# Side-chain substitutions in a minibinder against a Roadblock/LAMTOR2 domain protein

The target was a Roadblock/LAMTOR2 domain-containing protein from Candidatus Lokiarchaeota archaeon.

Target sequence: MSFDFRKIEQLLKDLASQTTGIQASALVSDLGLPIVSALPFKADEEIIAAMTAAIHNVSARSVVELKRGDLKQVLIEGEDGYLILKGAGQFVLSILADKSANLGMVFLVINKVATQIKNMK

Starting minibinder: SAKKLFKQEILVIVLTMIHKVRKGPSKDAAEEAIRELRELVKNDKNPSHKDNREKALKLADTIKEVRDNIYDPVKVDKLIQKMVKIMRSIN

This is the structural model for those sequences.
């Protein structure tokens, strides 16, 4: 299978429309380059991609160094919501969610989407 | 848009090659990416993509340097950083 960017864009849009609390999502490379996004607001995609890659890469190293195994996901809780990162092969899926989100459901859905992206090659 | 898709195809070709090369030396991965970039450029006739076609060919040339230095990890890492800079410049 080859990469289908239109399918990836639809998967990202479906996250927000079909999962309570998900507000935005992006797929970036682990080298900090924006690939696909579904952002309902004006944002600097280059900065978002760079931040996403940096947080993911440090987090992945941290769990290995502290003997917590391989990274599953990153959850960052702010006062007004969550930033959630999930690796998908050479990419990182980045999710913004508000406080209404059911985190168990969010983790389930982002894991399915990350697996679909990883399996595209 | 067609321009956005053209950009995305360039990025994924190069990022896929980088991913493979970081797992271990592979001249085949580099040669495949060169071939794919050249074919993408050859098949694209859209005048608004001219700048990005030129960047894709510059990436192909840089991947030739990766191929030719595949067993020198320090030089490969420097070439990867050069490619990231070029990819970030794609409109």
């Amino acid at each position: 299978m080859s990469f289908d960017f239109r399918k990836i864009e639809q998967l990202l849009k479906d996250l927000a429309s079909q999962t309570t609390g998900i507000q935005a999502s992006a797929l970036v490379s682990d080298l900090g380059l924006p690939i696909v996004s579904a952002l309902p607001f004006k944002a600097d995609e280059e900065i978002i991609a760079a931040m996403t890659a940096a947080i993911h890469n440090v987090s992945a190293r941290s769990v290995v160094e502290l003997k917590r195994g391989d990274l599953k996901q990153v959850l960052i809780e702010g006062e007004d919501g969550y930033l959630i990162l999930k690796g998908a092969g050479q990419f990182v899926l980045s999710i913004l969610a508000d406080k209404s989100a059911n985190l168990g459901m969010v983790f389930l859905v982002i894991n399915k989407v990350a697996t679909q992206i990883k399996n595209m090659k | 848009s067609a321009k956005k898709l053209f950009k995305q195809e360039i990025l994924v070709i190069v990022l896929t090659m980088i991913h493979k090369v970081r797992k271990g030396p592979s001249k085949d991965a580099a040669e495949e990416a060169i071939r794919e970039l050249r074919e993408l450029v050859k098949n694209d006739k859209n005048p608004s993509h001219k700048d990005n076609r030129e960047k894709a060919l510059k990436l192909a040339d840089t991947i030739k340097e990766v191929r030719d230095n595949i067993y020198d990890p320090v030089k490969v890492d420097k070439l990867i950083q050069k490619m990231v800079k070029i990819m970030r410049s794609i409109n």

None of these binders was made or tested, and every structure and binding effect described here is a computed prediction.

## I18→D

Substituting aspartate for I18, in the binder's first helix, was expected to hurt binding. The isoleucine had packed against L31 in a target loop. Aspartate gave up that nonpolar contact and brought a negative charge close to the target's D30, so lost packing and repulsion probably both contributed. The starting design remained the incumbent, the best design so far.

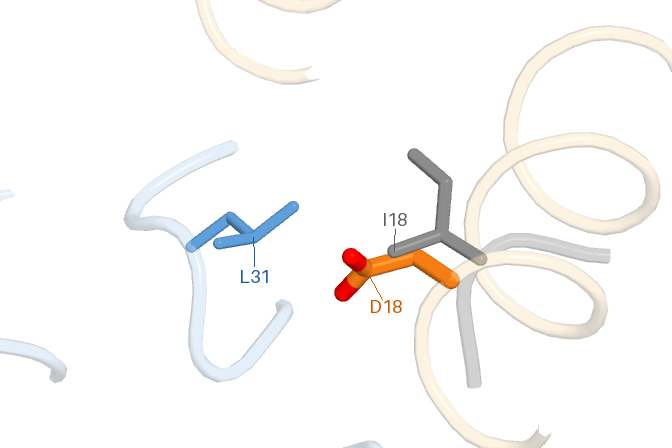
I18→D beside target L31, with the old side chain in gray, the new one in orange and the target's residues in blue. These views use one predicted model apiece and draw its polar contacts as dashes; only those that persist from model to model count as bonds in the text.

## R88→L

R88→L, in the binder's fourth helix, was expected to hurt badly. Arginine had lain against target L33 and formed a salt bridge with target E46, using both its hydrocarbon stem and its charged tip. Leucine offers only a shorter, uncharged surface. The variant had no reliably modelled binding pose, so its contacts could not be interpreted, and it was set aside.

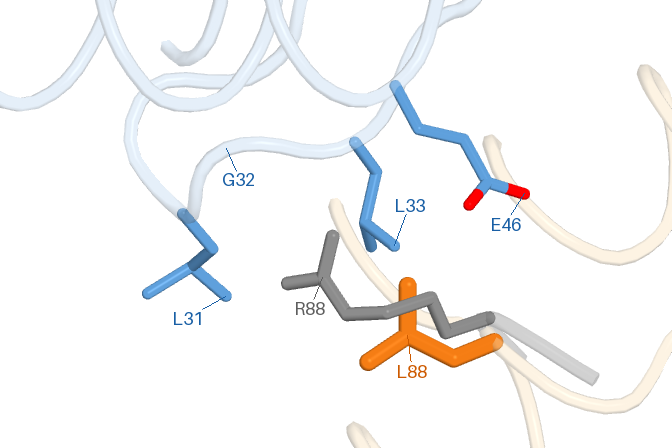
R88→L with target L31, G32, L33 and E46.

## L15→T

The first-helix substitution L15→T was expected to help. Leucine had contacted target S29 and L33, whereas threonine kept S29 and exchanged L33 for L31 and Q90. A small side chain with both a methyl and a hydroxyl group may have suited this partly polar patch and let the helix settle more comfortably. This variant became the incumbent.

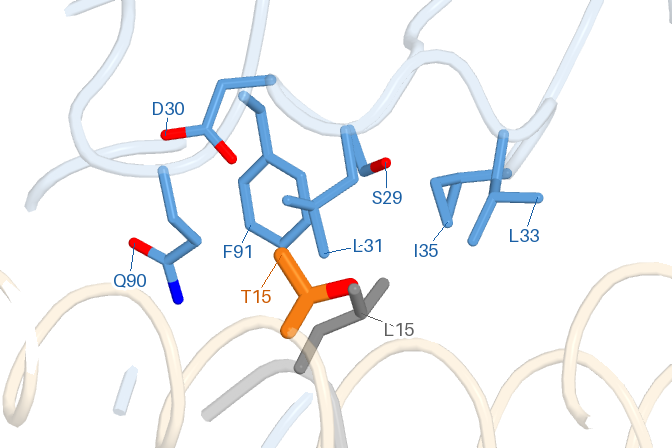
L15→T among target S29, L31, L33 and Q90.

## R88→L with T15 in place

Made on the new incumbent, R88→L was again expected to hurt severely. Here the arginine had rested on target L33 without a salt bridge to E46, yet leucine still left the binder with no trustworthy pose. Loss of the salt bridge therefore could not be the whole explanation. Arginine's reach or polar tip may have mattered more generally, and R88 was retained.

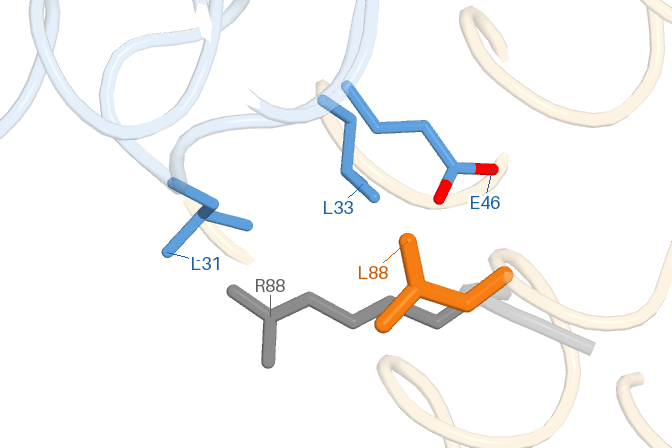
R88→L in the T15 background, with target L31, L33 and E46.

## I18→M

Methionine at position 18 was expected to hurt, and was not kept. It packed on target L31 as isoleucine had, but the incumbent's contact between binder V84 and that same leucine disappeared. The longer, more flexible side chain may have disturbed the way the first and fourth helices shared L31. Nonpolar character alone was evidently not enough here.

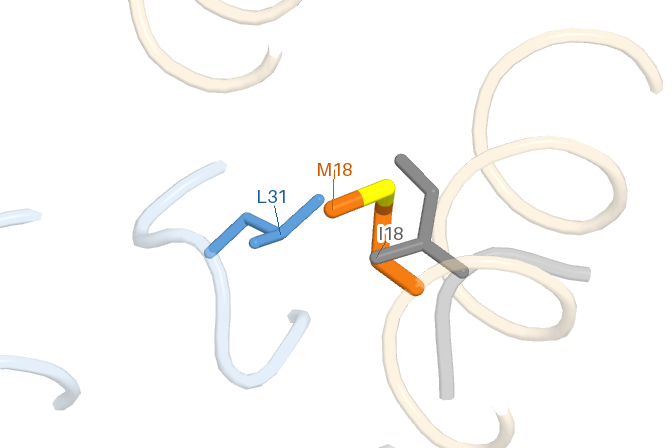
I18→M next to target L31.

## L5→H

L5→H, early in the first helix, was expected to make little difference. Histidine preserved the packing on target F5 and added a hydrogen bond to the target's E9. Elsewhere, binder R88 gained a hydrogen bond to the backbone of target L31, while binder Q8 traded its hydrogen bond to the backbone of target I35 for packing on that residue. These gains and losses apparently balanced, and the incumbent kept L5.

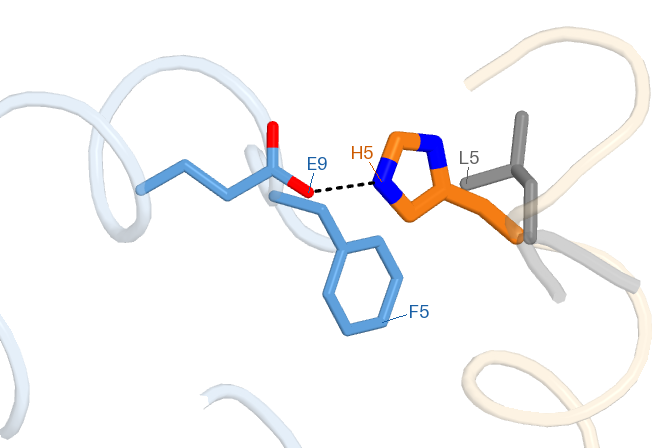
L5→H with target F5 and E9.

## V12→F

Enlarging the first-helix residue V12 to phenylalanine was expected neither to help nor to hurt appreciably. Both side chains packed against the target's aromatic cluster of F3, F5 and F91. The ring was a chemical match for these neighbors, but binder T15 lost contact with target Q90, and binder V84 with target L31. Any benefit of the larger surface may have been offset by those losses. Valine stayed.

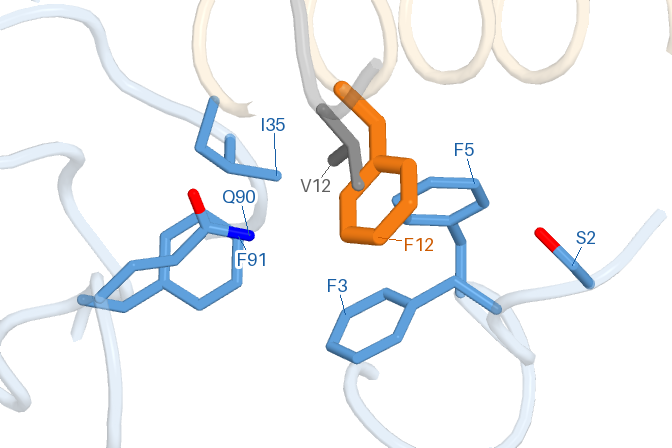
V12→F against target F3, F5 and F91.

## T15→P

With T15→P, binding was expected to suffer greatly. Threonine had touched target S29, L31 and Q90. Proline retained only L31, and binder V84 lost its own contact with that residue. Because proline lacks the backbone amide hydrogen needed for regular helical bonding, it probably also distorted the binder's main contact helix. The variant was discarded.

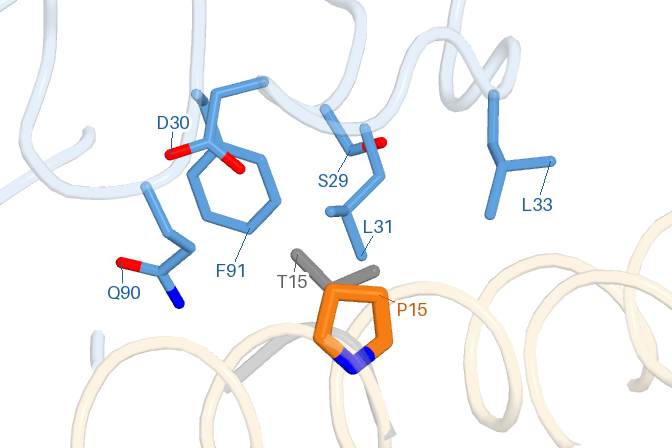
T15→P near target S29, L31 and Q90.

## H19→Q

Replacing the first-helix residue H19 with glutamine was expected to hurt. In the incumbent, histidine hydrogen-bonded to target D30 and packed on target Q90. Glutamine kept both interactions, adding packing on D30 and a hydrogen bond to the Q90 backbone. Farther away, binder K4 formed a salt bridge with target E9, and binder L5 met target R6.

Against these gains, binder T15 parted from Q90 and binder V84 from target L31. The rigid histidine ring may have supported the surrounding fit better, so that extra bonds did not make a better interface. H19 was retained.

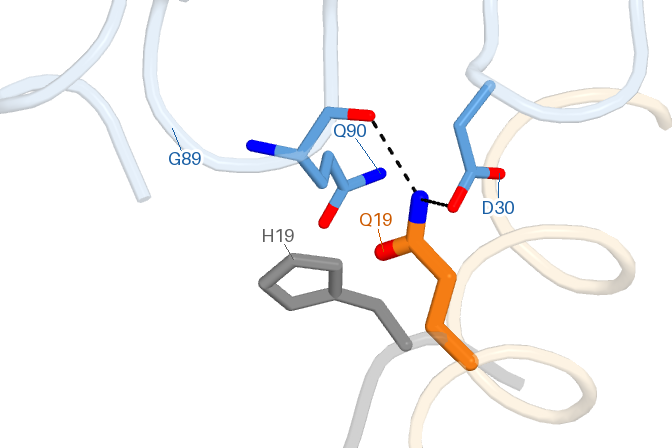
H19→Q beside target D30, G89 and Q90.

## H19→T

H19→T was also expected to hurt, leaving the incumbent unchanged. Threonine still packed on target Q90 but made no hydrogen bond to D30, perhaps being too short. Binder T15 again lost target Q90, and binder V84 lost target L31. Since glutamine had kept the D30 bond and still fallen short, histidine's shape probably counted alongside its hydrogen bonding.

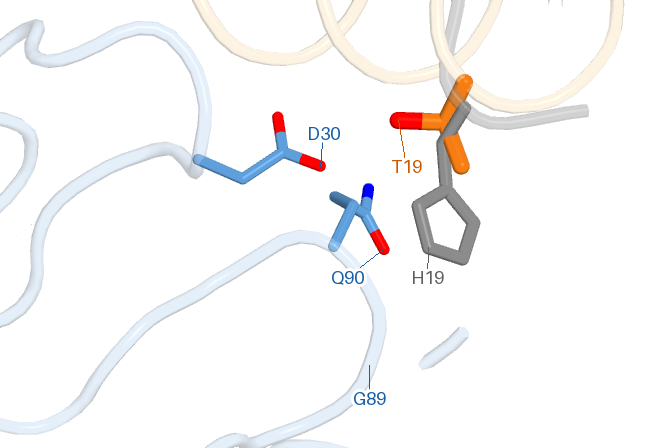
H19→T with target D30, G89 and Q90.

## V12→W

Tryptophan in place of V12 was expected to hurt. It maintained valine's contacts with target F3, F5 and F91 and extended to target I8, while binder T15 gained a contact with F91. The added contacts did not explain the decline. One possibility was that a site able to accept phenylalanine could house the larger indole only with strain. The substitution was dropped.

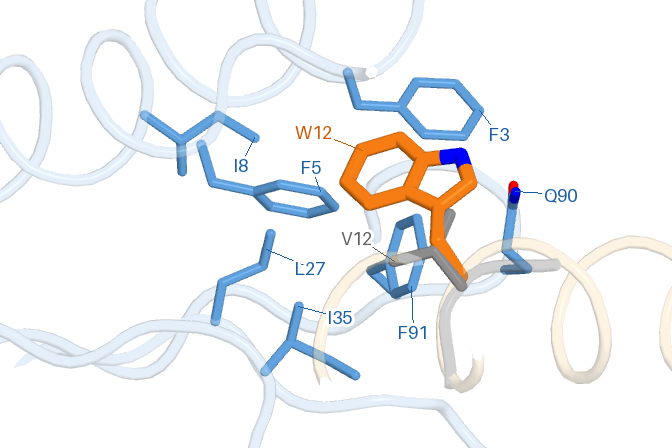
V12→W among target F3, F5, I8 and F91.

## M87→G

A large loss of binding was expected from M87→G, in the fourth helix. Methionine had packed on target L33, which glycine scarcely reached, and a new contact between binder I13 and target M1 did not compensate. Removing the side chain probably left a gap at L33, and glycine's flexibility may also have weakened the helix. M87 stayed.

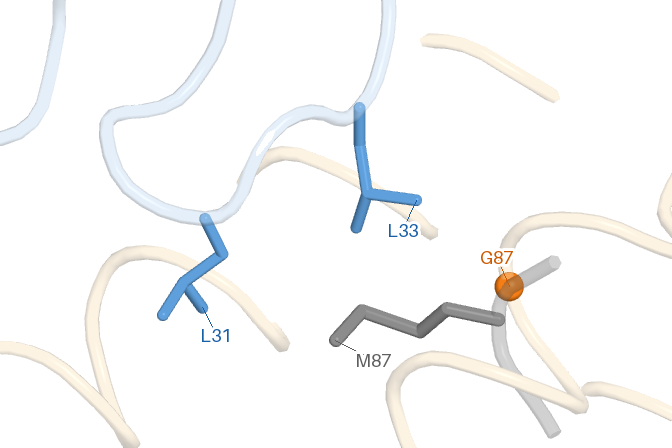
M87→G near target L31 and L33.

## M87→W

M87→W was expected to hurt heavily as well, and was rejected. Tryptophan packed on target L33 just as methionine had, so the contacts offered no clear reason. Read together with the glycine variant, the result suggested a space suited to a medium-sized, flexible side chain and poorly suited to a broad, rigid ring.

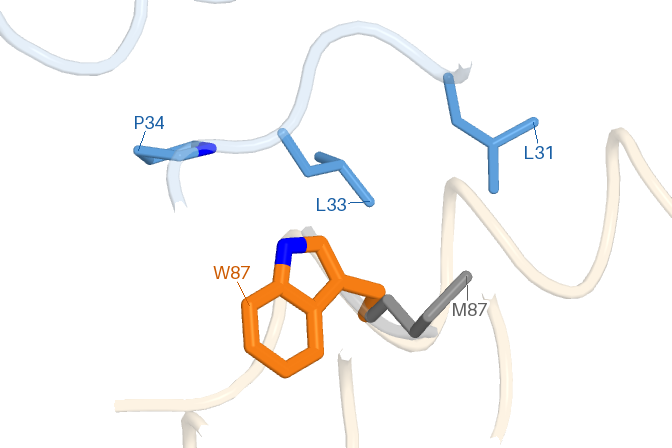
M87→W with target L31, L33 and P34.

## I18→V

Shortening I18 to valine was expected to help. Valine preserved the packing on target L31, and binder L11, farther back along the same helix, gained a contact with target L33. Removing a single carbon may have let the helix sit closer while keeping a nonpolar surface against L31, a reading consistent with the poorer aspartate and methionine variants. The design carrying L15→T/I18→V became the incumbent.

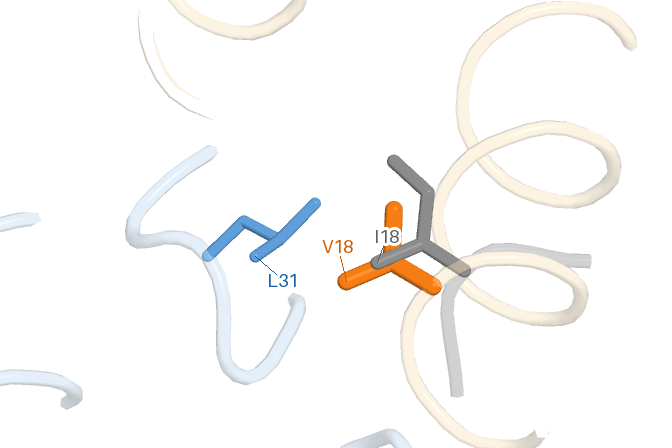
I18→V against target L31.

## V12→E

For V12→E, the expectation was a sharp drop in binding. Glutamate remained against target F3, F5 and F91 and formed a salt bridge with target K121, while binder K4 paired with target E9. The new ion pairs probably could not repay the cost of stripping water from a carboxylate and placing it among aromatic rings. The incumbent kept its valine.

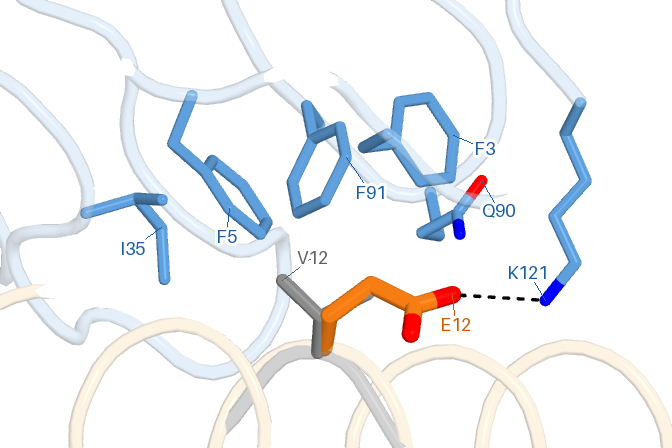
V12→E with target F3, F5, F91 and K121.

## E9→K

Reversing the charge of the binder's E9, in the first helix, was expected to leave binding about the same. Glutamate had packed on target F5, whereas lysine only grazed F5 and target M1. Binder V12 and I13 both picked up contacts with M1. The position seemed to be peripheral, with little preference between the charges, and the substitution was not carried forward.

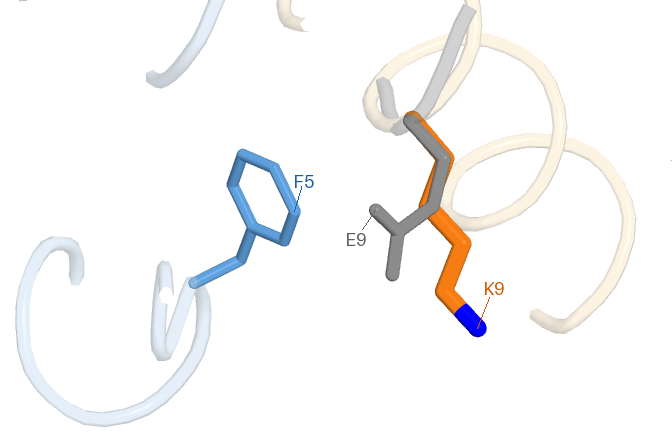
E9→K beside target F5.

## V84→A

Trimming V84, in the fourth helix, to alanine was expected to hurt greatly. Valine had packed on target L31, but alanine made no lasting contact with the target. The hydrogen bond from binder H19 to target D30 also vanished. This suggested that V84 helped seat the D30–L31 loop against both binder helices, and it was retained.

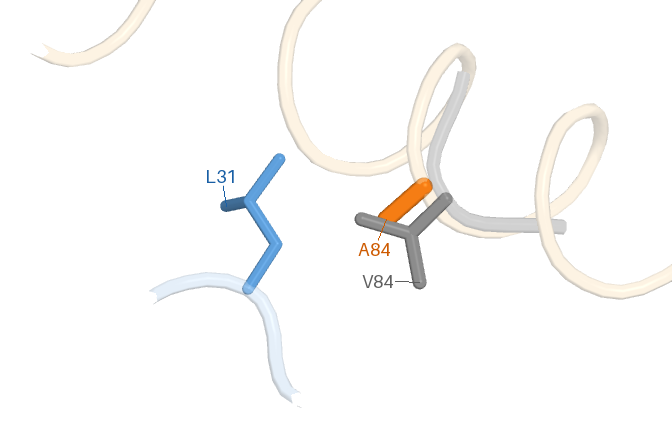
V84→A near target L31.

## Q8→L

The first-helix substitution Q8→L was expected to hurt, and the incumbent stood. Glutamine had packed on target F5 and hydrogen-bonded to the backbone of I35, in a target strand. Leucine packed on both residues but could not make the bond. The L5→H variant had lost this bond without a net penalty, though it gained others. Leucine supplied no replacement and may have left a polar backbone group covered and unpaired.

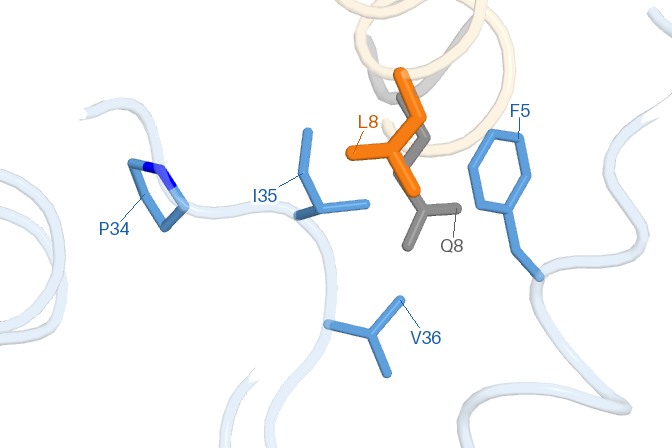
Q8→L with target F5, P34, I35 and V36.

## The resulting design

The best design overall carried L15→T/I18→V. It was predicted to bind far better than the starting minibinder, and its interface was modelled with confidence.

Final sequence: SAKKLFKQEILVIVTTMVHKVRKGPSKDAAEEAIRELRELVKNDKNPSHKDNREKALKLADTIKEVRDNIYDPVKVDKLIQKMVKIMRSIN

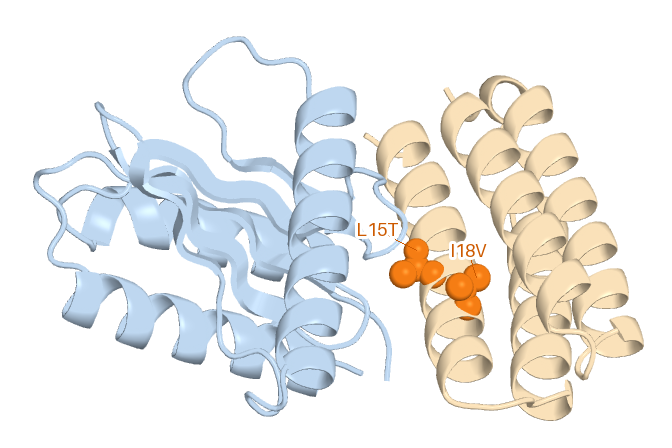
The whole final complex, with the target in pale blue, the binder in pale orange and the side chains changed by L15→T/I18→V as orange spheres.

## What this target wants from a binder

The predictions favored a first helix that matched the target's changing chemistry along its length. Binder position 12 needed a nonpolar side chain against target F3, F5 and F91, with valine or phenylalanine preferred to tryptophan and a negative charge strongly disfavored. Compact side chains did best farther along, with threonine at 15 against target S29 and Q90, and valine at 18 against target L31.

Polar residues were favored at binder positions 8 and 19: glutamine for the backbone of target I35, and histidine for target D30, G89 and Q90. Binder L11 lay on target L33 and I35, and binder T16 hydrogen-bonded to target Q90, although neither was varied. Positions 5 and 9, near target F5, tolerated the substitutions tried.

On the fourth helix, the predictions favored keeping V84 against target L31, and M87 and R88 against target L33, since every substitution there was expected to hurt severely. They also argued against an acid at 18 near target D30, proline at 15, and added bulk at 18 or 87. New hydrogen bonds and salt bridges were no guarantee of better predicted binding, and both gains came from smaller side chains that stayed in contact with the target.